A binder for this site on an HNH domain-containing protein from Gammaproteobacteria has to suit a chemically mixed surface. The target's D20, E31, E35, E38 and E61 offer negative charge, its K9 offers positive charge, and one helix presents the nonpolar I15, A16 and I17 beside the polar N12 and Q13. Burying any charged or polar group strips water from it, a cost that the binder must repay with a suitable partner.

The target sequence is: MTTYERNQKYRNQAIAIHGDSCKACGFNFGEYYGEYAEGFIHIHHSVPVSTYEEPRALNPEVDLVPLCANCHSIVHRRKDKTLSVDELKTMIQSASGDV

The starting design, a 94-residue minibinder, is: NALERRVFSGFLDTVEAKVPELRGHPELEKIRRAARRSPLRAMEALVRFFERLVRRSARSSPRRHRVYRRYLRKARRNARFLAEQQRERRRRAQ

A model of the two together, with the target as the first chain:
């Protein structure tokens, strides 16, 4: 299995498990832009960095998450920290004034 | 397989959340129960269910027709995924 085929397999698994809406803000490209954009979404790698260099199997359910372009950009805004999706969701809720 | 059941149940939960007129539909409850034995067969039944909704909405509700077509496409994508998982399991068994 080539690297391309492996990457497509993981993407297909993540979309099947999580759907194709942004996990942080709920945005769906197909709902907003129509049929041309149906299924368009970035799959973000949320695997934590370990101090031990052991390889571990990718688990699409917990290691991969769909994010829209805006949320993906914000989680990577700083070079020294990648936000978790939960941190970003909390920031969104705080900014909107939700109680 | 637990993963495949989660794929089915997550999709159906999304359908009920996003398409409120389908919440509690008796056919969906029957299909949800069937998914315990075969997520693939349940997803295929869900594809057929959406195919009927697309046909019935074609002239009566352009908005519902677009929504049902979108979820039909998603259901077909998931059915292909589950079929691939079943083939992969069979290859690993022998």
């Amino acid at each position: 299995m080539t690297t391309y085929e492996r990457n497509q397999k993981y993407r297909n698994q993540a979309i099947a498990i999580h759907g194709d809406s942004c996990k942080a803000c709920g945005f769906n490209f197909g709902e907003y832009y129509g049929e041309y954009a149906e299924g368009f979404i970035h799959i973000h790698h949320s695997v934590p960095v370990s101090t031990y260099e052991e390889p571990r199997a990718l688990n699409p359910e917990v290691d991969l998450v769909p994010l829209c372009a805006n949320c993906h950009s914000i989680v990577h805004r700083r070079k020294d920290k990648t936000l978790s999706v939960d941190e970003l969701k909390t920031m969104i809720q705080s900014a909107s004034g939700d109680v | 397989n637990a993963l495949e059941r989660r794929v089915f149940s997550g999709f159906l939960d999304t359908v009920e959340a996003k398409v409120p007129e389908l919440r509690g539909h008796p056919e969906l409850e029957k299909i949800r129960r069937a998914a315990r034995r075969s997520p693939l067969r349940a997803m295929e039944a869900l594809v057929r269910f959406f195919e009927r909704l697309v046909r019935r909405s074609a002239r009566s509700s352009p908005r519902r027709h677009r929504v049902y077509r979108r979820y039909l496409r998603k259901a077909r994508r998931n059915a292909r995924f589950l079929a691939e998982q079943q083939r992969e399991r069979r290859r690993r068994a022998q």

All structures and outcomes here are computed, so every statement about binding rests on prediction and none on measurement.

The binder meets the target with helices 1 and 4. On helix 1, L3 and V7 lie against the target's nonpolar patch, while R6 and K18 form salt bridges with target E61 and E31. Helix 4 directs R69, R70, R73, K74 and R77 toward the acidic region, sets F81 on the target helix and pairs E88 with target K9. Edits always refer to binder residues, and each design is compared with the working design, the best so far.

The first design combines S57T and R73A, and its predicted affinity is higher. Position 57, in helix 3, is away from the target. The alanine at 73 gives up a salt bridge with target E35 and only grazes E38. Binder K74 now rests against E38 in place of R70, and K18 loses its pairing with E31. These contacts do not readily explain the gain. Both edits enter the working design.

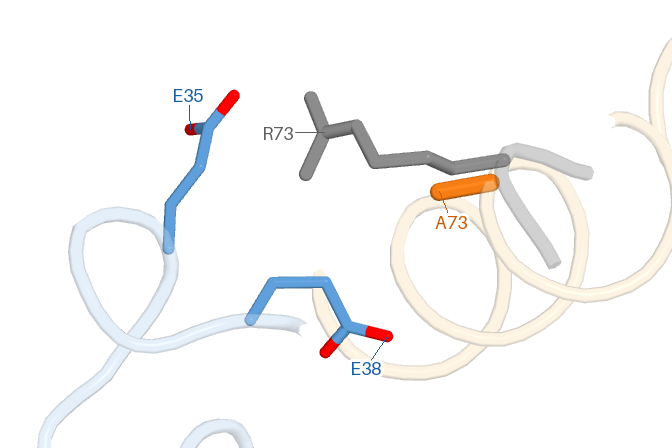
R73A near target E35 and E38, with the old side chain in gray, the new one in orange and target residues in blue. In every panel, a dashed line is a polar contact in that particular model; the description keeps to bonds found in a majority of the models.

With R69L and E88A, predicted affinity is lower. Each edit removes a salt bridge from helix 4, to target E35 and K9 respectively, and neither nonpolar replacement finds a lasting contact. Lost charge pairing is a plausible cause, though this design cannot say which pair matters. The edits are dropped.

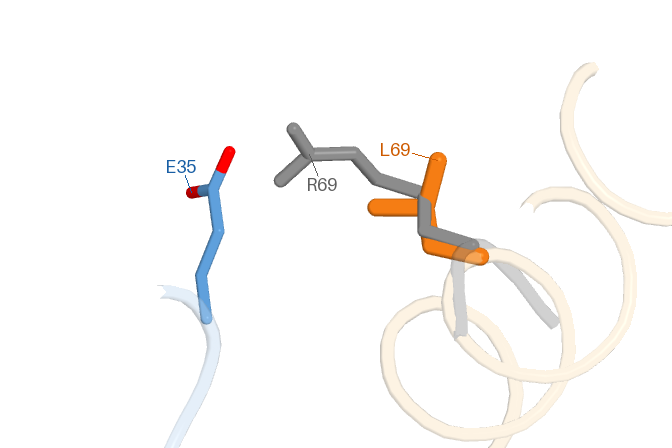
R69L shown with target E35.

V19I and Q86V leave predicted affinity about the same. Binder position 19 is in a loop and 86 is in helix 4, and neither engages the target before or after, so even a place on a contacting helix need not put a residue in the interface. The working design stands.

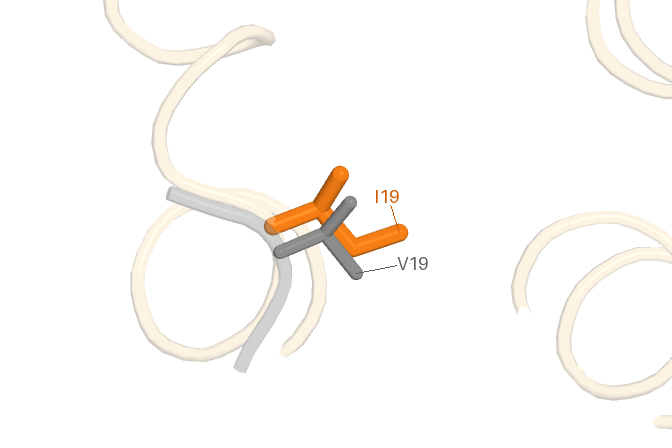
V19I, with no target residue near enough to be drawn.

Predicted affinity is lower for R23K, H25N, L28V and A73R together. The restored arginine recovers its salt bridge with target E35, and binder K18 pairs with E31 again, although K74 no longer lies against E38. The other edits, in a loop and helix 2, are off the interface and might act through the binder's own fold. Regaining salt bridges does not guarantee improvement, and this set is discarded.

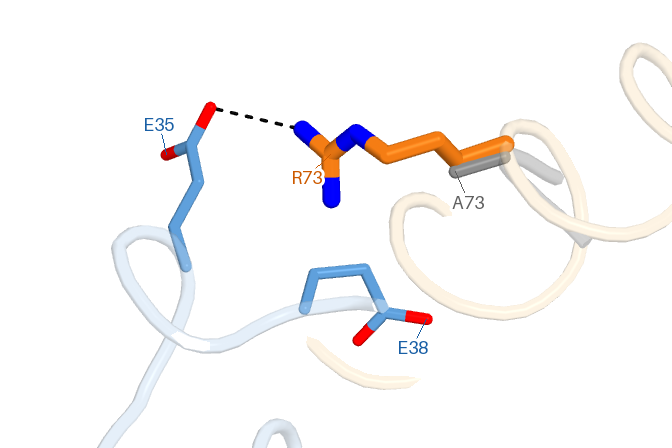
A73R beside target E35 and E38.

The combination R69A, R70M, A73R and F81T gives essentially unchanged predicted affinity. Binder position 69 releases target E35, while R73 bridges to both E35 and E38, and K74 loses E38. Methionine at 70 lies against E31 as arginine did. The small threonine at 81 still meets target N12, Q13 and A16, and binder N78 now reaches A16. Gains and losses may cancel, and nothing is carried forward.

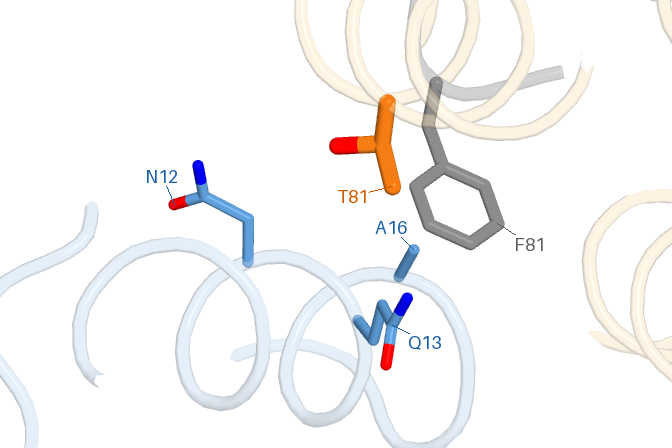
F81T with target N12, Q13 and A16.

K74L and F81H make predicted affinity much lower. The complex can no longer be modelled reliably, so only the old contacts can guide us. Binder K74 had paired with target D20 and E38, which leucine cannot do, and F81 had covered N12, Q13 and A16, where histidine would bring a more polar ring. Leaving the acids without a partner could be costly, but either edit may contribute. Both are dropped.

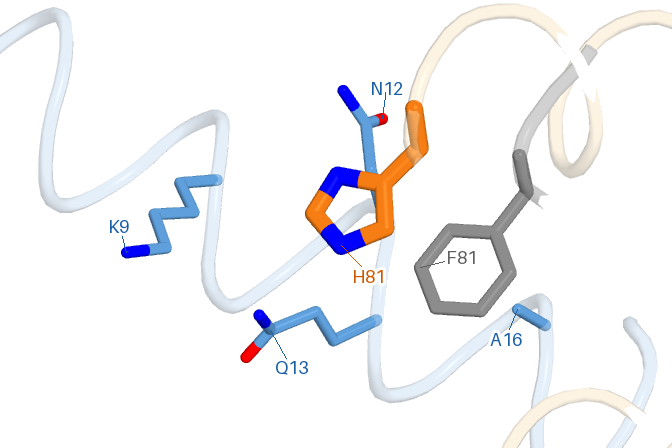
F81H among target K9, N12, Q13 and A16.

For R6N and R70H, predicted affinity is also much lower. The short, neutral asparagine hardly reaches target E61, where arginine had supplied both close contact and a salt bridge. Histidine at 70 remains engaged, touching G30 and E31 and hydrogen bonding to E38, and binder A73 settles against E38. The lost pairing on helix 1 is the likelier cause, though it is not isolated. The working design is unchanged.

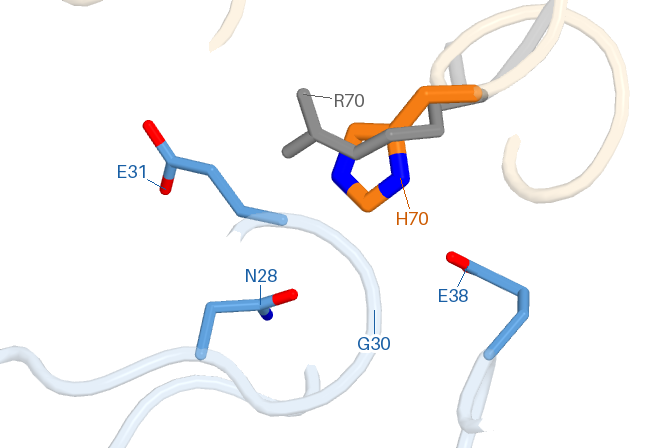
R70H near target N28, G30, E31 and E38.

V7A, A73R and F81T together yield higher predicted affinity. Alanine at 7 keeps contact with target A16 but leaves I17. Threonine preserves the contacts at 81, and binder N78 joins it against A16. In the acidic region, R73 pairs with E35, K18 regains E31 and R70 lies against E38. Smaller side chains may let the helices seat more closely, although A73R and F81T appeared earlier in a set that brought no gain. All three edits join the working design.

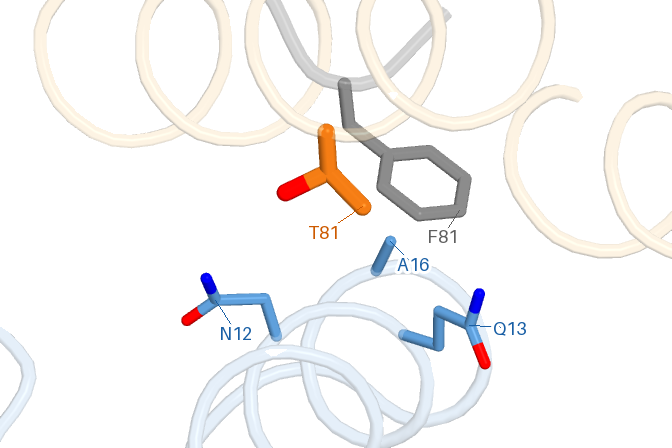
F81T opposite target N12, Q13 and A16.

Predicted affinity scarcely moves with N78D and R92N. Aspartate at 78 touches target A16 just as asparagine did. Asparagine at 92 removes a positive charge from near target K9, which should relieve repulsion, yet no net benefit appears. Meanwhile binder L3 gains contact with Q13, and Q85 loses a hydrogen bond to it. These edits are not kept.

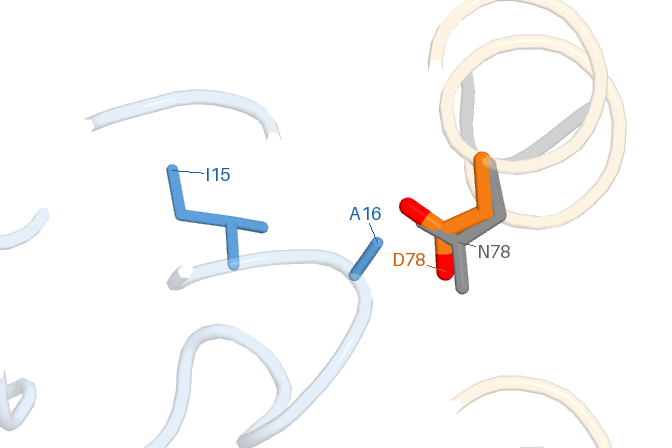
N78D next to target I15 and A16.

R70K, R73F and K74R result in lower predicted affinity. Arginine at 74 bridges to target D20, E31 and E38 and hydrogen bonds to N28, and lysine at 70 also pairs with E31. However, phenylalanine at 73 trades the E35 salt bridge for contact with E38, and binder K18 loses E31. The rearranged network looks rich, but it may fit less well or cost more to bury. The working design stays.

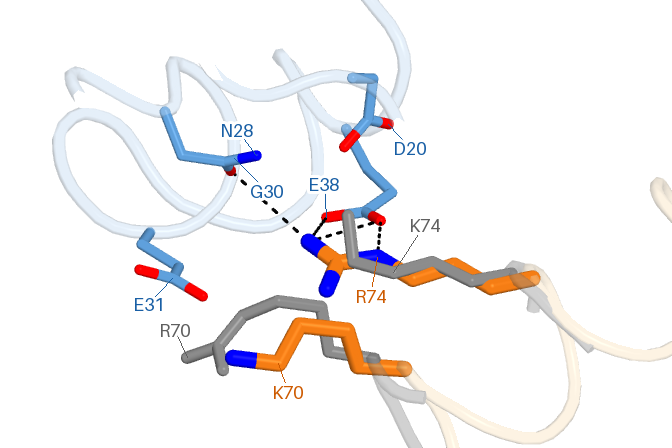
K74R and R70K with target D20, N28, G30, E31 and E38.

When R70K is combined with K74Y and E88T, predicted affinity is much lower, and no dependable bound arrangement emerges. Tyrosine cannot supply the charge that binder K74 offered to target D20 and E38, nor can threonine form a salt bridge with K9. Removing charge pairs at separate places along helix 4 probably outweighs keeping a positive group at 70. The set is rejected.

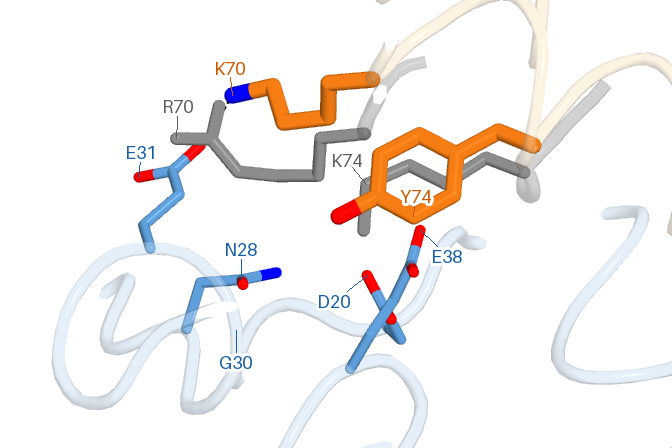
K74Y and R70K shown with target D20, N28, G30, E31 and E38.

R70L and K74H likewise give much lower predicted affinity. Leucine keeps contact with target E38 but leaves E31. Histidine touches E38 and hydrogen bonds to it, yet it is shorter than lysine and mostly neutral, and the salt bridges from position 74 disappear. Binder R73 picks up E38, evidently without making up the difference. This suggests that a hydrogen bond is a poor substitute for lysine's pairing with D20 and E38. Neither edit is retained.

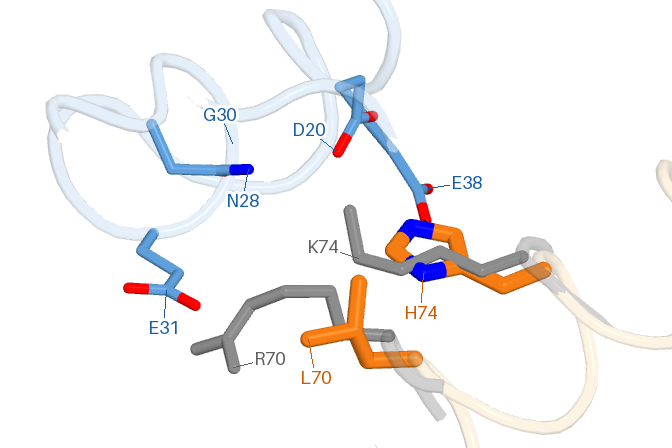
K74H and R70L near target D20, N28, G30, E31 and E38.

A7W, R73H and K74N send predicted affinity much lower, with the binder's placement too uncertain to interpret. Tryptophan may crowd the spot where alanine met target A16, while histidine and asparagine withdraw the charges that faced E35, D20 and E38. Bulk, lost charge or both could be responsible, and the edits are discarded.

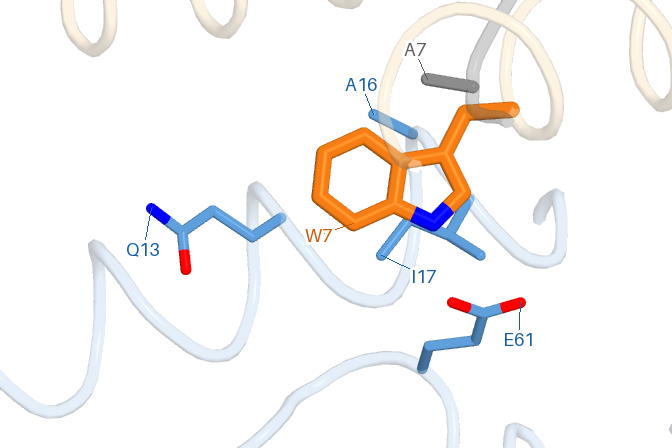
A7W laid onto the earlier design's pose, with target Q13, A16, I17 and E61.

Predicted affinity is much lower again with R6H, R73I, K74E and R77Q, and the model finds no trustworthy complex. These binder positions had formed salt bridges with target E61, E35, D20 and E38, and R77 also lay against I15. Glutamate at 74 goes beyond removing attraction, since it would put a negative charge among acids. No single edit can be blamed, and none is kept.

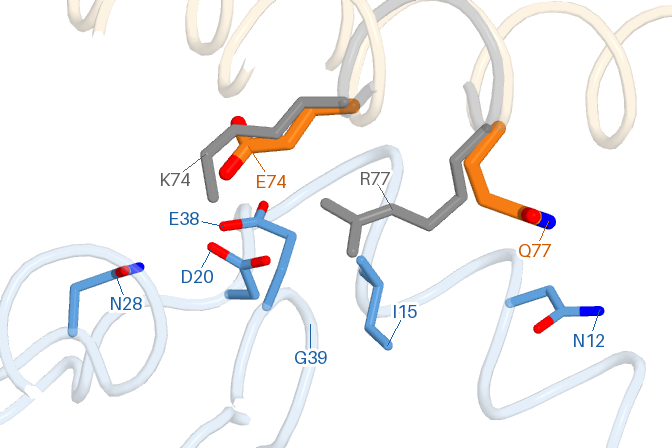
K74E and R77Q laid onto the earlier design's pose, with target N12, I15, D20, N28, E38 and G39.

R69N, R70Q and R73H leave predicted affinity roughly level. Binder positions 69 and 73 both let go of target E35, and glutamine at 70 exchanges contact with E31 and E38 for a hydrogen bond to the backbone of G30. These arginines therefore seem far more replaceable than K74, which also shifts suspicion for the earlier R69L and E88A loss toward E88A. The working design stands.

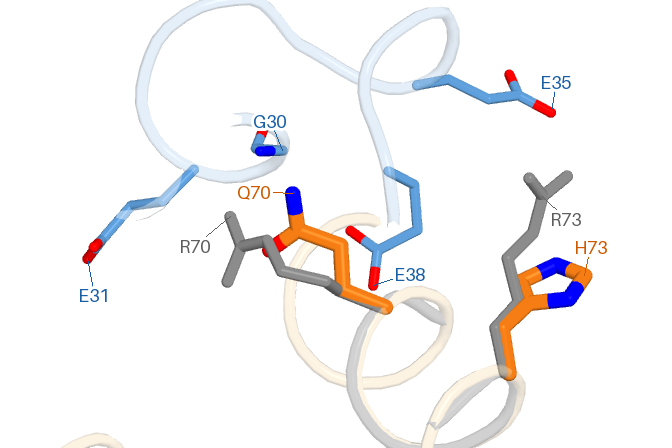
R70Q and R73H with target G30, E31, E35 and E38.

With L12A, K30A, R70M and Q85M, predicted affinity is higher. The alanines, in binder helices 1 and 2, lie outside the interface. Methionine at 70 only brushes target G30, E31 and E38, while methionine at 85 lies along Q13 in place of a hydrogen bond. Binder L3 moves from I17 to E61, and R6 now rests on I17 and hydrogen bonds to its backbone. Better seating of helix 1 may contribute, though the credit cannot be divided. All four edits are carried forward.

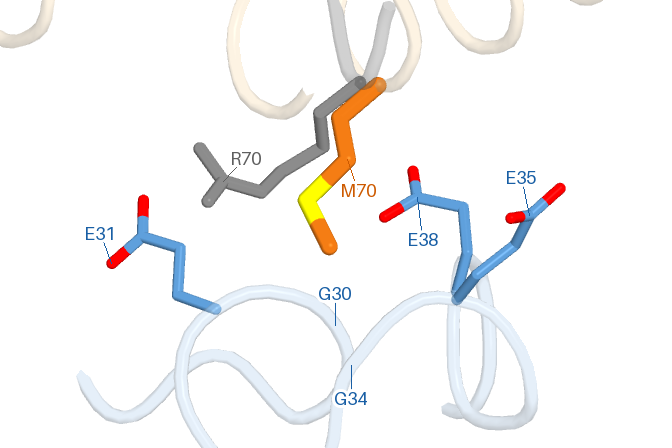
R70M near target G30, E31, G34, E35 and E38.

E29Q, S61D, R69K and R92A produce no clear change in predicted affinity. Binder positions 29, 61 and 92 have no persistent target contact before or after. Lysine at 69 keeps the positive charge but loses the salt bridge with target E35, further evidence that this pair is dispensable. The edits are left out.

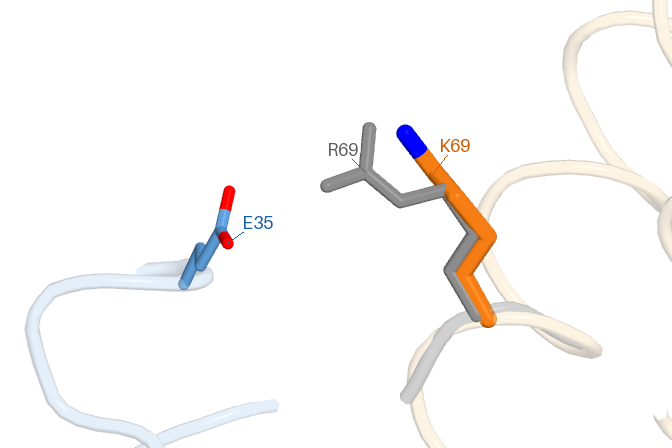
R69K beside target E35.

The best design overall is thus the working design, which differs from the start by V7A, L12A, K30A, S57T, R70M, F81T and Q85M, with arginine restored at 73. Its predicted affinity is much higher than the starting design's, and its interface is modelled with confidence.

Its sequence is: NALERRAFSGFADTVEAKVPELRGHPELEAIRRAARRSPLRAMEALVRFFERLVRRTARSSPRRHRVYRMYLRKARRNARTLAEMQRERRRRAQ

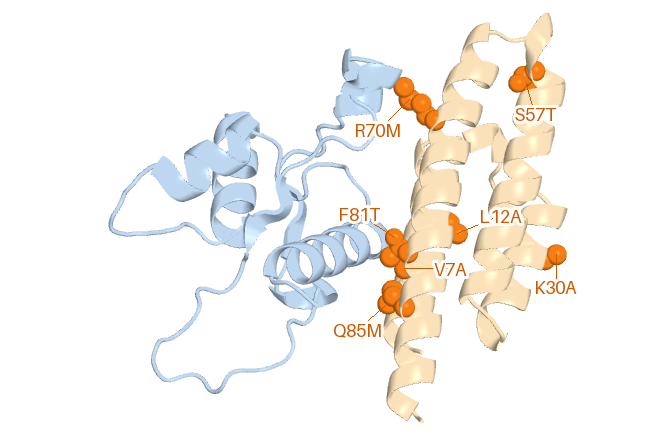
The whole final complex, with the target in pale blue, the binder in pale orange and side chains that differ from the start as orange spheres.

For this target, the predictions favor well-placed positive charge over sheer quantity of it. The strongest case is lysine at binder position 74, facing target D20 and E38: every design that replaces it has lower predicted affinity, even with arginine, although other edits are always present. The predictions also support keeping R6 against target E61 and I17, and E88 against K9. Binder R77 pairs with D20 and lies against I15, but the evidence for its importance is thinner. Positions 69, 70 and 73 accept several uncharged side chains, and the salt bridges to target E35 appear optional.

Over the target's helix, the favored combination is compact, with alanine at binder position 7, asparagine at 78 and threonine at 81 gathered around target A16, and a flexible methionine at 85 along Q13. The changes to avoid, on these predictions, are a neutral or acidic residue at 74, loss of the charges at 6 and 88 and, more tentatively, a bulky ring at 7.